# Mutating a nanobody against a HIT domain-containing protein

The target is a HIT domain-containing protein from Parvularcula.

Target sequence: MTDLSDWQLDARLAAEAKSAAELELCRILLRDEHRFPWVVLVPRRANLSESFDLNDPDRALLWGEVDAVAAALKAVTGAAKINIAAFGNMVPQLHIHIVARSPEDPAWPGSAVGWATPEPYSSAPSFWADLLACLNLSER

Starting nanobody, numbered sequentially rather than by an antibody scheme: DVQLQASGGGSVQAGGSLRLSCVASQNNINFKAEGWYRQVPGSQRERVALIVKENKRYAGSVEGRFTISRDNAKNSIYLQMNNLKPEDSAVYYCRAFDKKLYWGQGTQVTVSS

The predicted pose of the binder on its target:
Amino acid sequence: MTDLSDWQLDARLAAEAKSAAELELCRILLRDEHRFPWVVLVPRRANLSESFDLNDPDRALLWGEVDAVAAALKAVTGAAKINIAAFGNMVPQLHIHIVARSPEDPAWPGSAVGWATPEPYSSAPSFWADLLACLNLSER
Amino acid sequence: DVQLQASGGGSVQAGGSLRLSCVASQNNINFKAEGWYRQVPGSQRERVALIVKENKRYAGSVEGRFTISRDNAKNSIYLQMNNLKPEDSAVYYCRAFDKKLYWGQGTQVTVSS
């Protein structure tokens, strides 16, 4: 199934991203927060707030893409753990956080999501280029 | 499942060199990311080298001294370690990724003063 003509990325998610790339279903957003290697997956289907709103094939594709990105992120960062979370209390458009974590990061052992005001990158992080190469993707 | 076999560790005096090898059990695997990690007891594993396509990344502490390389014909990756220092002493592990993460069992490197 191709993108619906009326899908749009929520402006608040776009504003928080430094870069983006496209999977089959999801747009991958590089969260503009230098303290954590952090991406956000947004399925490109209109009118989604919950993952269970997807039909069965798209829900399987979503979690397949989440798993693939999470494993690749761990591989390229060397992170001790990956956190996967969906909230949506402020931005209801369905989006999945994938965050590389280590005991040295400033939010450990708590959540990076909601921990502090984001601090932008001064330059593109090398993990992003490595992640895209690993997934055979190009920047949007 | 793919098995990774790391080898080439040993004892060496400071300033010496070692070459680590990591061979995958299946010949036709196209790994998307491969790397070398090291661990001292009581610490987390740290990445020392990564190769993704043609891009090579190194930890700052080993840059200029270590070189990661790949030989697809031998289904292997290597870590050439030059000008070794006592702080390089650790168990070295290879890691590979295609759709899953695979680890080698590790090989001990000991650098004496």
């Amino acid at each position: 199934m191709t993108d619906l003509s009326d899908w749009q990325l929520d402006a608040r998610l776009a504003a928080e991203a430094k870069s983006a790339a496209e999977l089959e279903l999801c747009r991958i957003l590089l969260r503009d927060e230098h303290r954590f290697p952090w991406v956000v997956l947004v399925p490109r289907r209109a009118n989604l707030s919950e993952s269970f709103d997807l039909n069965d094939p798209d829900r399987a594709l979503l979690w397949g893409e989440v798993d693939a990105v999470a494993a690749a992120l761990k591989a390229v960062t060397g992170a001790a753990k990956i956190n996967i979370a969906a909230f949506g209390n402020m931005v209801p458009q369905l989006h999945i956080h994938i965050v590389a974590r280590s005991p040295e990061d400033p939010a450990w052992p708590g959540s990076a999501v909601g921990w502090a005001t984001p601090e932008p990158y001064s330059s593109a992080p090398s993990f992003w280029a490595d992640l895209l190469a690993c997934l055979n993707l190009s920047e949007r | 499942d793919v098995q990774l076999q790391a080898s080439g560790g040993g004892s060496v005096q400071a300033g010496g060199s070692l070459r680590l090898s990591c061979v995958a059990s299946q010949n036709n695997i196209n790994f998307k990311a491969e790397g070398w990690y090291r661990q001292v007891p009581g610490s987390q594993r740290e990445r020392v080298a990564l190769i993704v396509k043609e891009n090579k990344r190194y930890a700052g502490s080993v840059e200029g001294r270590f070189t990661i390389s790949r030989d697809n014909a031998k289904n292997s990756i290597y870590l050439q370690m030059n000008n070794l220092k006592p702080e390089d002493s650790a168990v070295y592990y290879c890691r590979a990724f295609d759709k899953k993460l695979y680890w080698g069992q590790g090989t001990q490197v000991t650098v004496s003063s």

All structures and effects on binding are a model's predictions, presumably reasonable guesses but not measurements.

## Round 1

Q: Binder Lys53, in CDR2, touches target Ala133 and hydrogen-bonds to Asn136. Binder Leu101, in CDR3, rests on target Lys74 and Ala75. What verdict would you give K53N+L101M?

A: Neutral; predicted binding is about flat, and the start remains the running best. Met101 keeps leucine's partners, while Asn53 only grazes target Asp130 and Ala133. Elsewhere, packing shifts and two hydrogen bonds to the target backbone disappear. Methionine plausibly serves as a similar hydrophobic side chain.

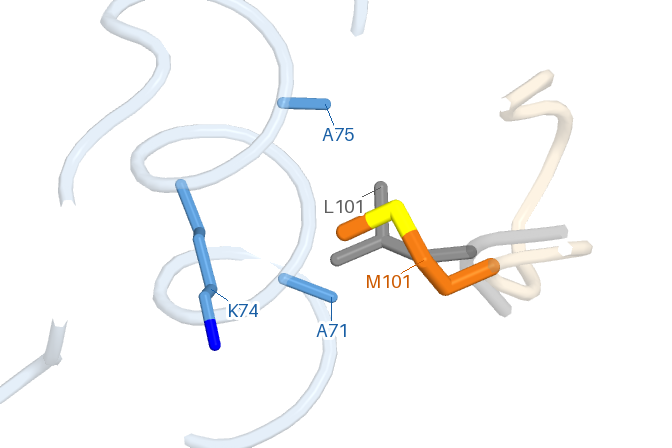
L101M, with the old side chain gray, the new one orange, and target Ala71, Lys74 and Ala75 blue. These views use one predicted model apiece and draw its polar contacts as dashes; the description keeps to bonds found in a majority of the models.

## Round 2

Q: Binder Leu101 lies against target Lys74 and Ala75. Is binding lost with L101R?

A: Yes, predicted binding declines sharply. No reliable bound arrangement emerges, perhaps because arginine replaces a hydrophobic contact with a positive charge beside Lys74.

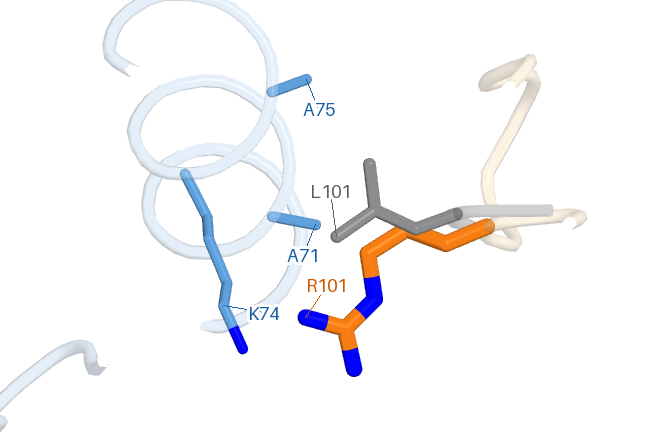
L101R with target Ala71, Lys74 and Ala75.

## Round 3

Q: Binder Phe97, in CDR3, covers target Ala71, Ala72, Ala75 and Cys134. I need a binder at least as good as the running best. Does F97L clear that bar?

A: Yes, it is predicted to surpass it, and F97L is carried forward. Leu97 keeps the alanines but loses Cys134. Binder Lys32 also leaves Cys134, and binder Arg95 loses its hydrogen bond to the target Lys74 backbone. A smaller hydrophobic group may fit this alanine-rich helix more comfortably.

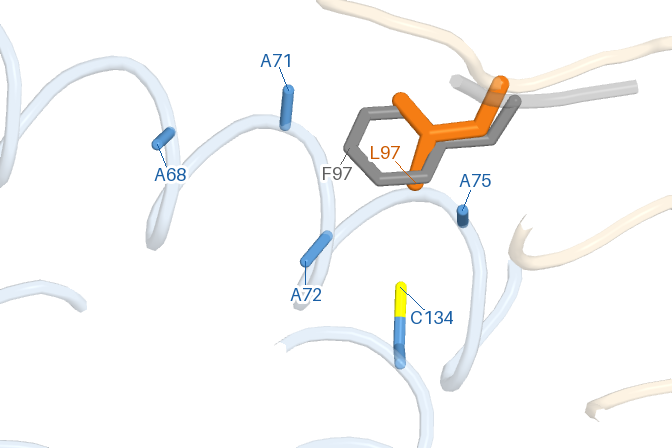
F97L with target Ala68, Ala71, Ala72, Ala75 and Cys134.

## Round 4

Q: Binder Leu50, in CDR2, sits against target Val76. What verdict would you give L50F?

A: Unfavourable; predicted binding goes down. Phe50 meets target Asp130 instead, and binder Arg47 gains a hydrogen bond to the target Ala75 backbone. Trading a hydrophobic partner for a charged one probably outweighs that gain.

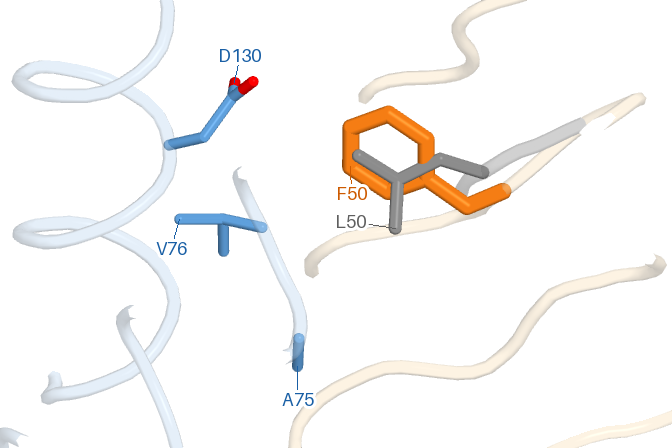
L50F with target Ala75, Val76 and Asp130.

## Round 5

Q: Binder Val52, in CDR2, touches target Asp130, Ala133 and Cys134. Is binding lost with V52I?

A: Yes, modelled binding declines steeply. Ile52 keeps those partners and adds target Val76. Binder Lys32 regains Cys134, while binder Leu101 loses target Ala75. The extra methyl group may nudge a snug interface out of alignment.

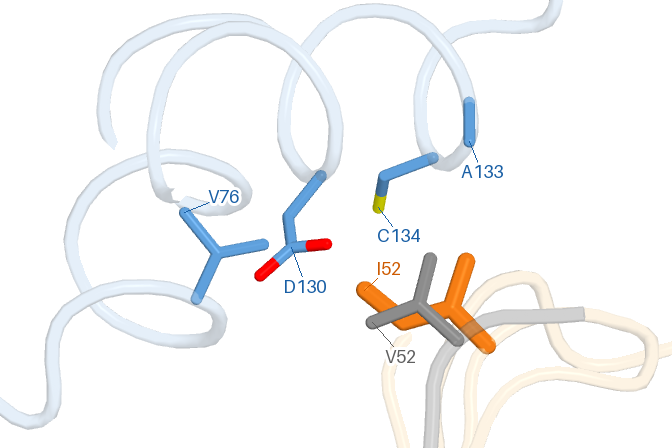
V52I with target Val76, Asp130, Ala133 and Cys134.

## Round 6

Q: Binder Asn28, in CDR1, and Lys56, in CDR2, have no consistent target contact. Is N28G+K56L at least as good as the running best?

A: Yes, it is predicted to be better, and both mutations are kept. Neither new residue holds a target contact, but binder Asn55 gains a hydrogen bond to target Asp130. The loops may settle differently, though neither mutation can be credited alone.

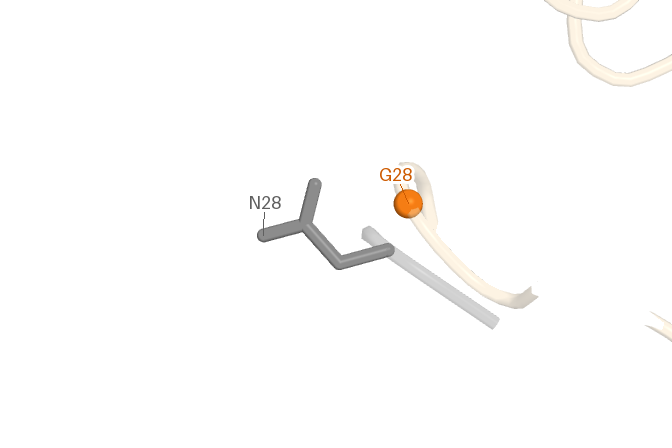
N28G, with no target residue close enough to be drawn.

## Round 7

Q: Binder Leu97 rests on target Ala71, Ala72 and Ala75. What is your verdict on L97K?

A: Very unfavourable; predicted binding drops far, and the nanobody cannot be placed with confidence. The alanines' methyl groups likely offer nothing to compensate for burying a charge.

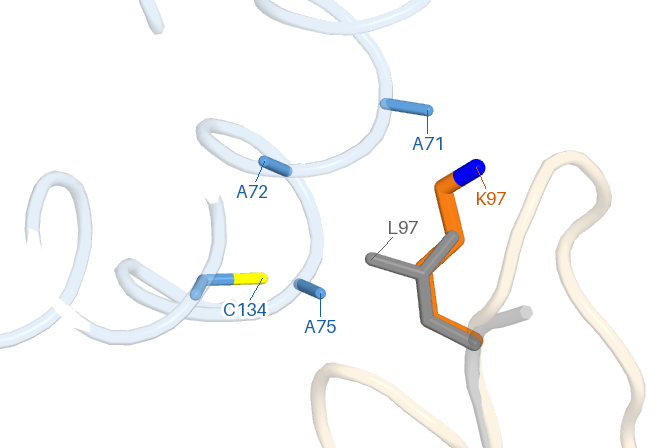
L97K laid onto the earlier design's pose, with target Ala71, Ala72, Ala75 and Cys134.

## Round 8

Q: Binder Ala33, in CDR1, just brushes target Ala75 and Cys134. Is binding lost with A33S?

A: Yes, computed binding declines greatly, and the binding geometry becomes uncertain. Serine's hydroxyl may be too polar or too large for this largely nonpolar spot.

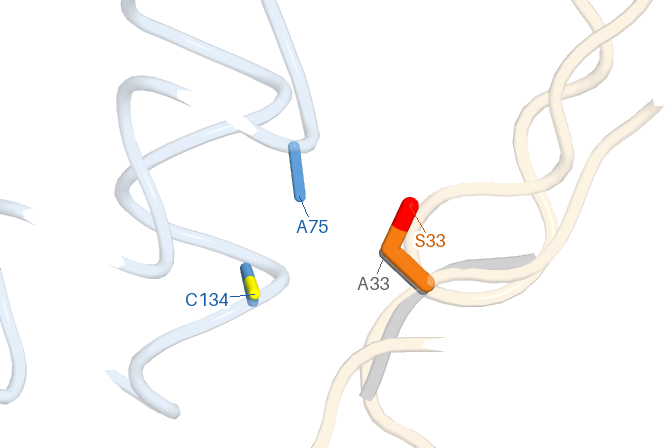
A33S laid onto the earlier design's pose, with target Ala75 and Cys134.

## Round 9

Q: Binder Arg57, in CDR2, lies against target Asp130 and forms a salt bridge with it. Binder Leu97 covers target Ala71, Ala72 and Ala75. Does R57S+L97G clear the bar set by the running best?

A: No, it falls far short in the prediction, with no dependable complex. Serine cannot make the salt bridge and glycine has no side chain to pack, so either or both could be responsible.

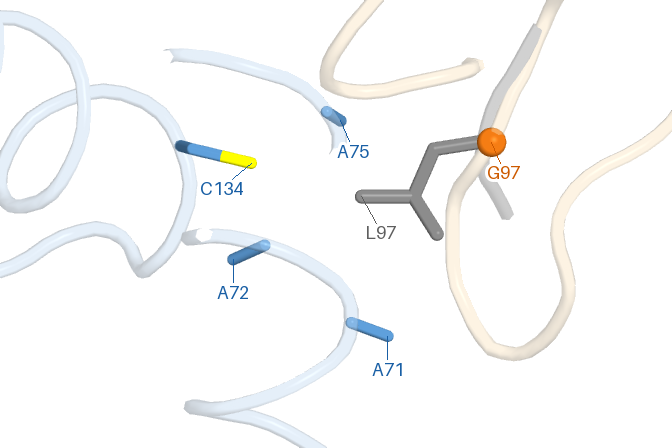
L97G laid onto the earlier design's pose, with target Ala71, Ala72, Ala75 and Cys134.

## Round 10

Q: Binder Leu97 still contacts target Ala71, Ala72 and Ala75. What verdict would you give L97A?

A: Strongly unfavourable; expected binding goes far down, and no convincing placement is found. Alanine is nonpolar but probably too short to cover the patch, suggesting that size matters here too.

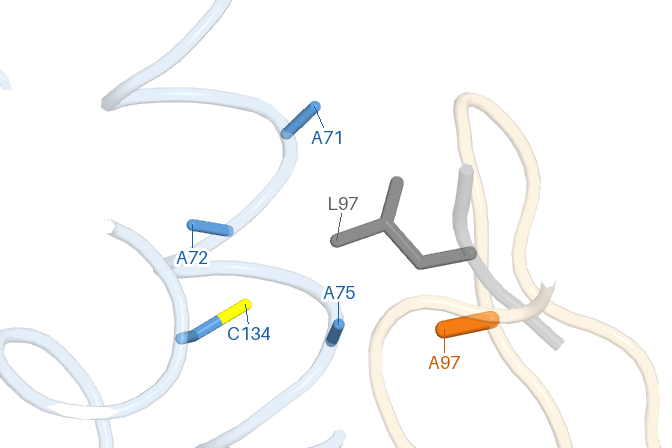
L97A with target Ala71, Ala72, Ala75 and Cys134.

## Round 11

Q: Binder Leu97 touches the same target alanines, while its neighbour Asp98 has no lasting target contact. Is binding lost with L97F+D98L?

A: Yes, predicted binding declines heavily. Phe97 touches target Ala71, Ala72 and Cys134 but not Ala75, which binder Arg95 now meets. Leu98 finds no steady partner. Round 3 suggests phenylalanine accounts for some of the loss, but the share due to D98L is unknown.

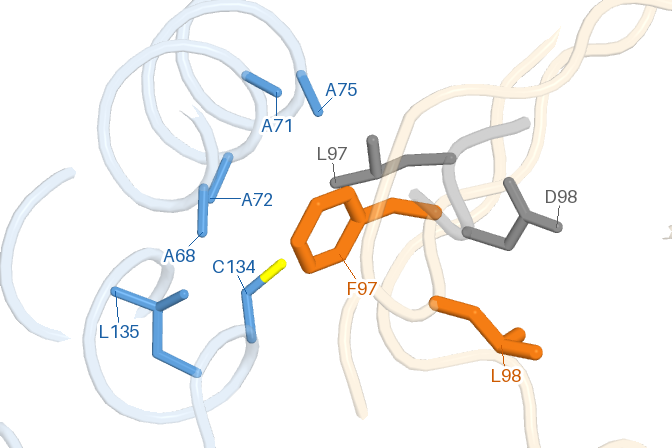
L97F+D98L with target Ala68, Ala71, Ala72, Ala75, Cys134 and Leu135.

## Round 12

Q: Binder Lys53 touches target Ala133 and hydrogen-bonds to Asn136. Binder Lys99, in CDR3, grazes target Ala71. Does K53T+K99I at least match the running best?

A: No, it is predicted to fall far short, leaving no trustworthy contacts to inspect. Threonine may fit poorly where lysine reached Asn136, but its effect cannot be separated from that of K99I.

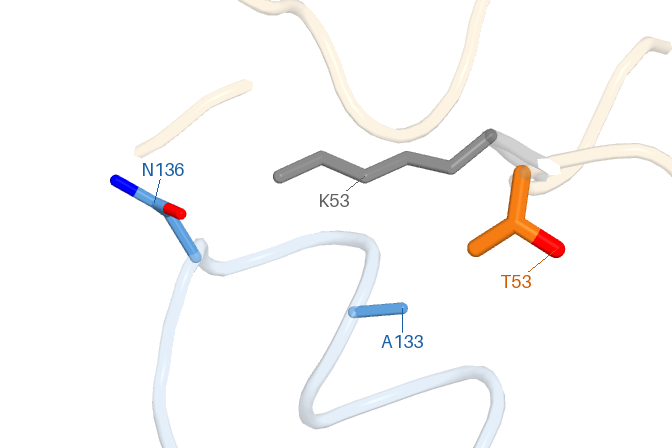
K53T with target Ala133 and Asn136.

## Round 13

Q: With binder Lys53 still contacting target Ala133 and Asn136, what is your verdict on K53A alone?

A: Very unfavourable; modelled binding plunges, and the bound position is unresolved. Alanine offers neither reach nor a polar tip, which may explain the loss. Yet asparagine is tolerated alongside L101M in round 1 without bonding to Asn136, so that bond is unlikely to be the whole story.

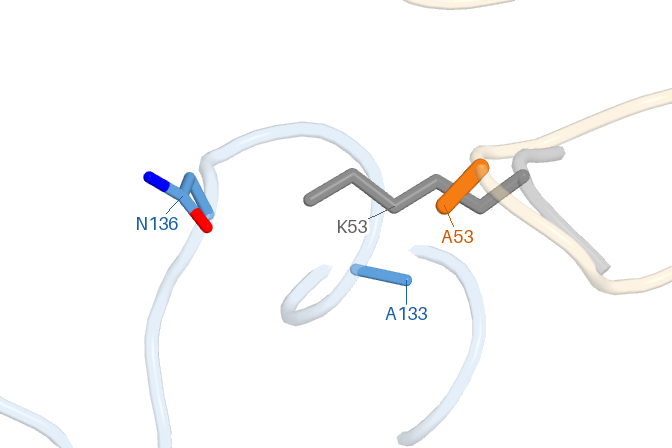
K53A with target Ala133 and Asn136.

## Round 14

Q: Binder Ala33 lightly touches target Ala75 and Cys134. Is binding lost with A33Q?

A: Yes, predicted binding declines sharply, with no reliable complex. Like serine, glutamine is larger and more polar than alanine, so crowding or a buried polar group could explain both results.

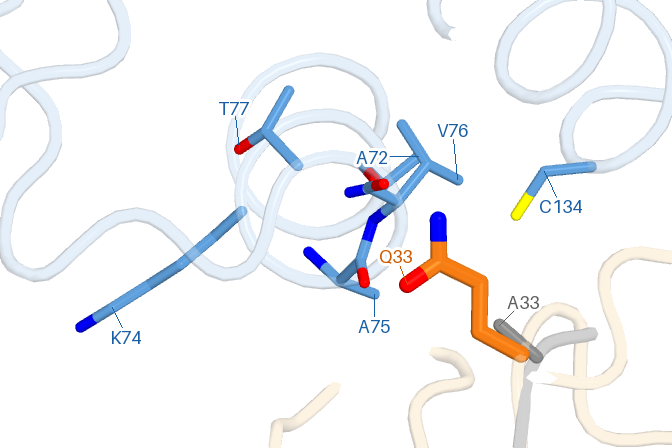
A33Q laid onto the earlier design's pose, with target Ala72, Lys74, Ala75, Val76, Thr77 and Cys134.

## Round 15

Q: Binder Glu34, in CDR1, makes no consistent target contact. Does E34M clear the bar set by the running best?

A: Yes, it surpasses it in the prediction and is carried forward. Met34 has no steady target partner either, so contacts do not explain the gain. Removing the charge might improve the nanobody's internal packing.

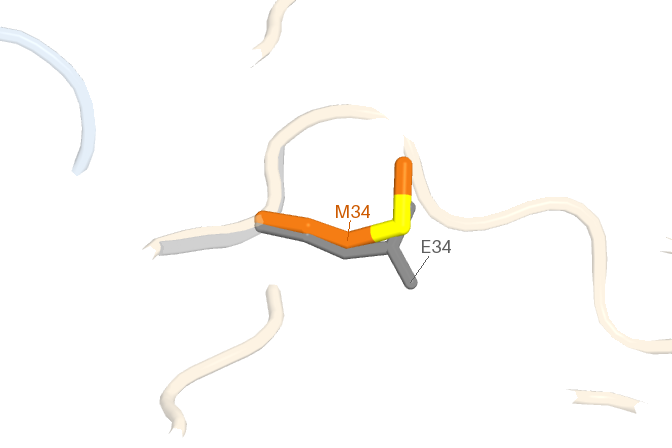
E34M, with no target residue near enough to be drawn.

## Round 16

Q: Binder Leu97 covers target Ala71, Ala72 and Ala75, and binder Leu101 meets target Lys74 and Ala75. What verdict would you give L97F+L101D?

A: Strongly unfavourable; predicted binding goes far down. Phe97 keeps the alanines and adds target Cys134, but Asp101 only skims Ala75. Binder Arg95 leaves the like charge of Lys74, settling against Ala75 and hydrogen-bonding to its backbone. Lost packing at 101 and extra bulk at 97 may outweigh these gains, though their shares are unknown.

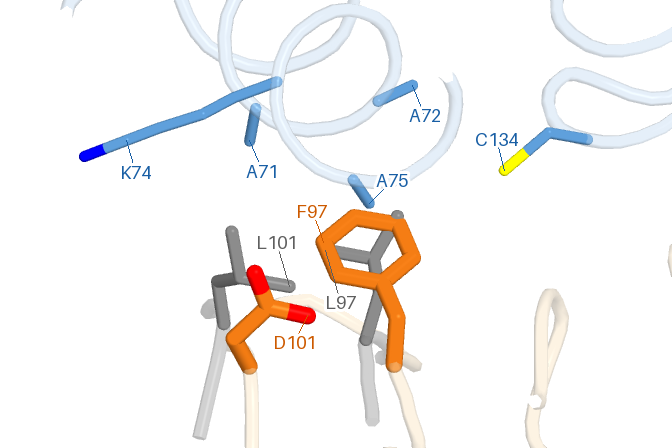
L97F+L101D with target Ala71, Ala72, Lys74, Ala75 and Cys134.

## What this target wants from a binder

The overall best is the round 15 design, N28G+E34M+K56L+F97L, which is predicted to bind far better than the start, with a confidently modelled interface.

Final sequence: DVQLQASGGGSVQAGGSLRLSCVASQNGINFKAMGWYRQVPGSQRERVALIVKENLRYAGSVEGRFTISRDNAKNSIYLQMNNLKPEDSAVYYCRALDKKLYWGQGTQVTVSS

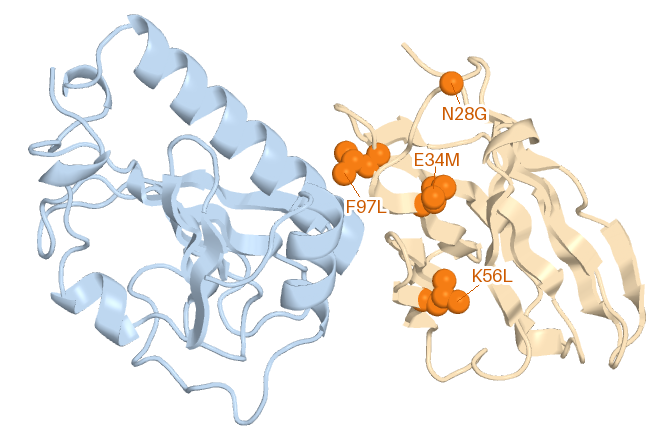
The final complex, with the target pale blue, the binder pale orange and side chains that differ from the start as orange spheres.

On the target helix bearing Ala71, Ala72, Lys74 and Ala75, the predictions favour medium-sized hydrophobic side chains at binder positions 97 and 101. Leucine beats phenylalanine at 97, where lysine and alanine fare far worse. Leucine, or possibly methionine, suits 101, and variants with a charge there do poorly.

In CDR2, they favour Leu50 against target Val76 and Val52 against target Ala133 and Cys134, without added bulk. Polar contacts accompany this packing: binder Lys53 reaches target Asn136, while binder Asn55 and Arg57 engage target Asp130. From the framework, Gln44 touches target Pro103 and Arg47 hydrogen-bonds to the target Val76 backbone, though neither is varied.

The predictions also favour keeping binder Ala33 small and nonpolar and, away from direct contact, Met34 and the pair Gly28 and Leu56. They argue against enlarging side chains merely to add contacts, and against putting charges on the target's alanine-rich surface.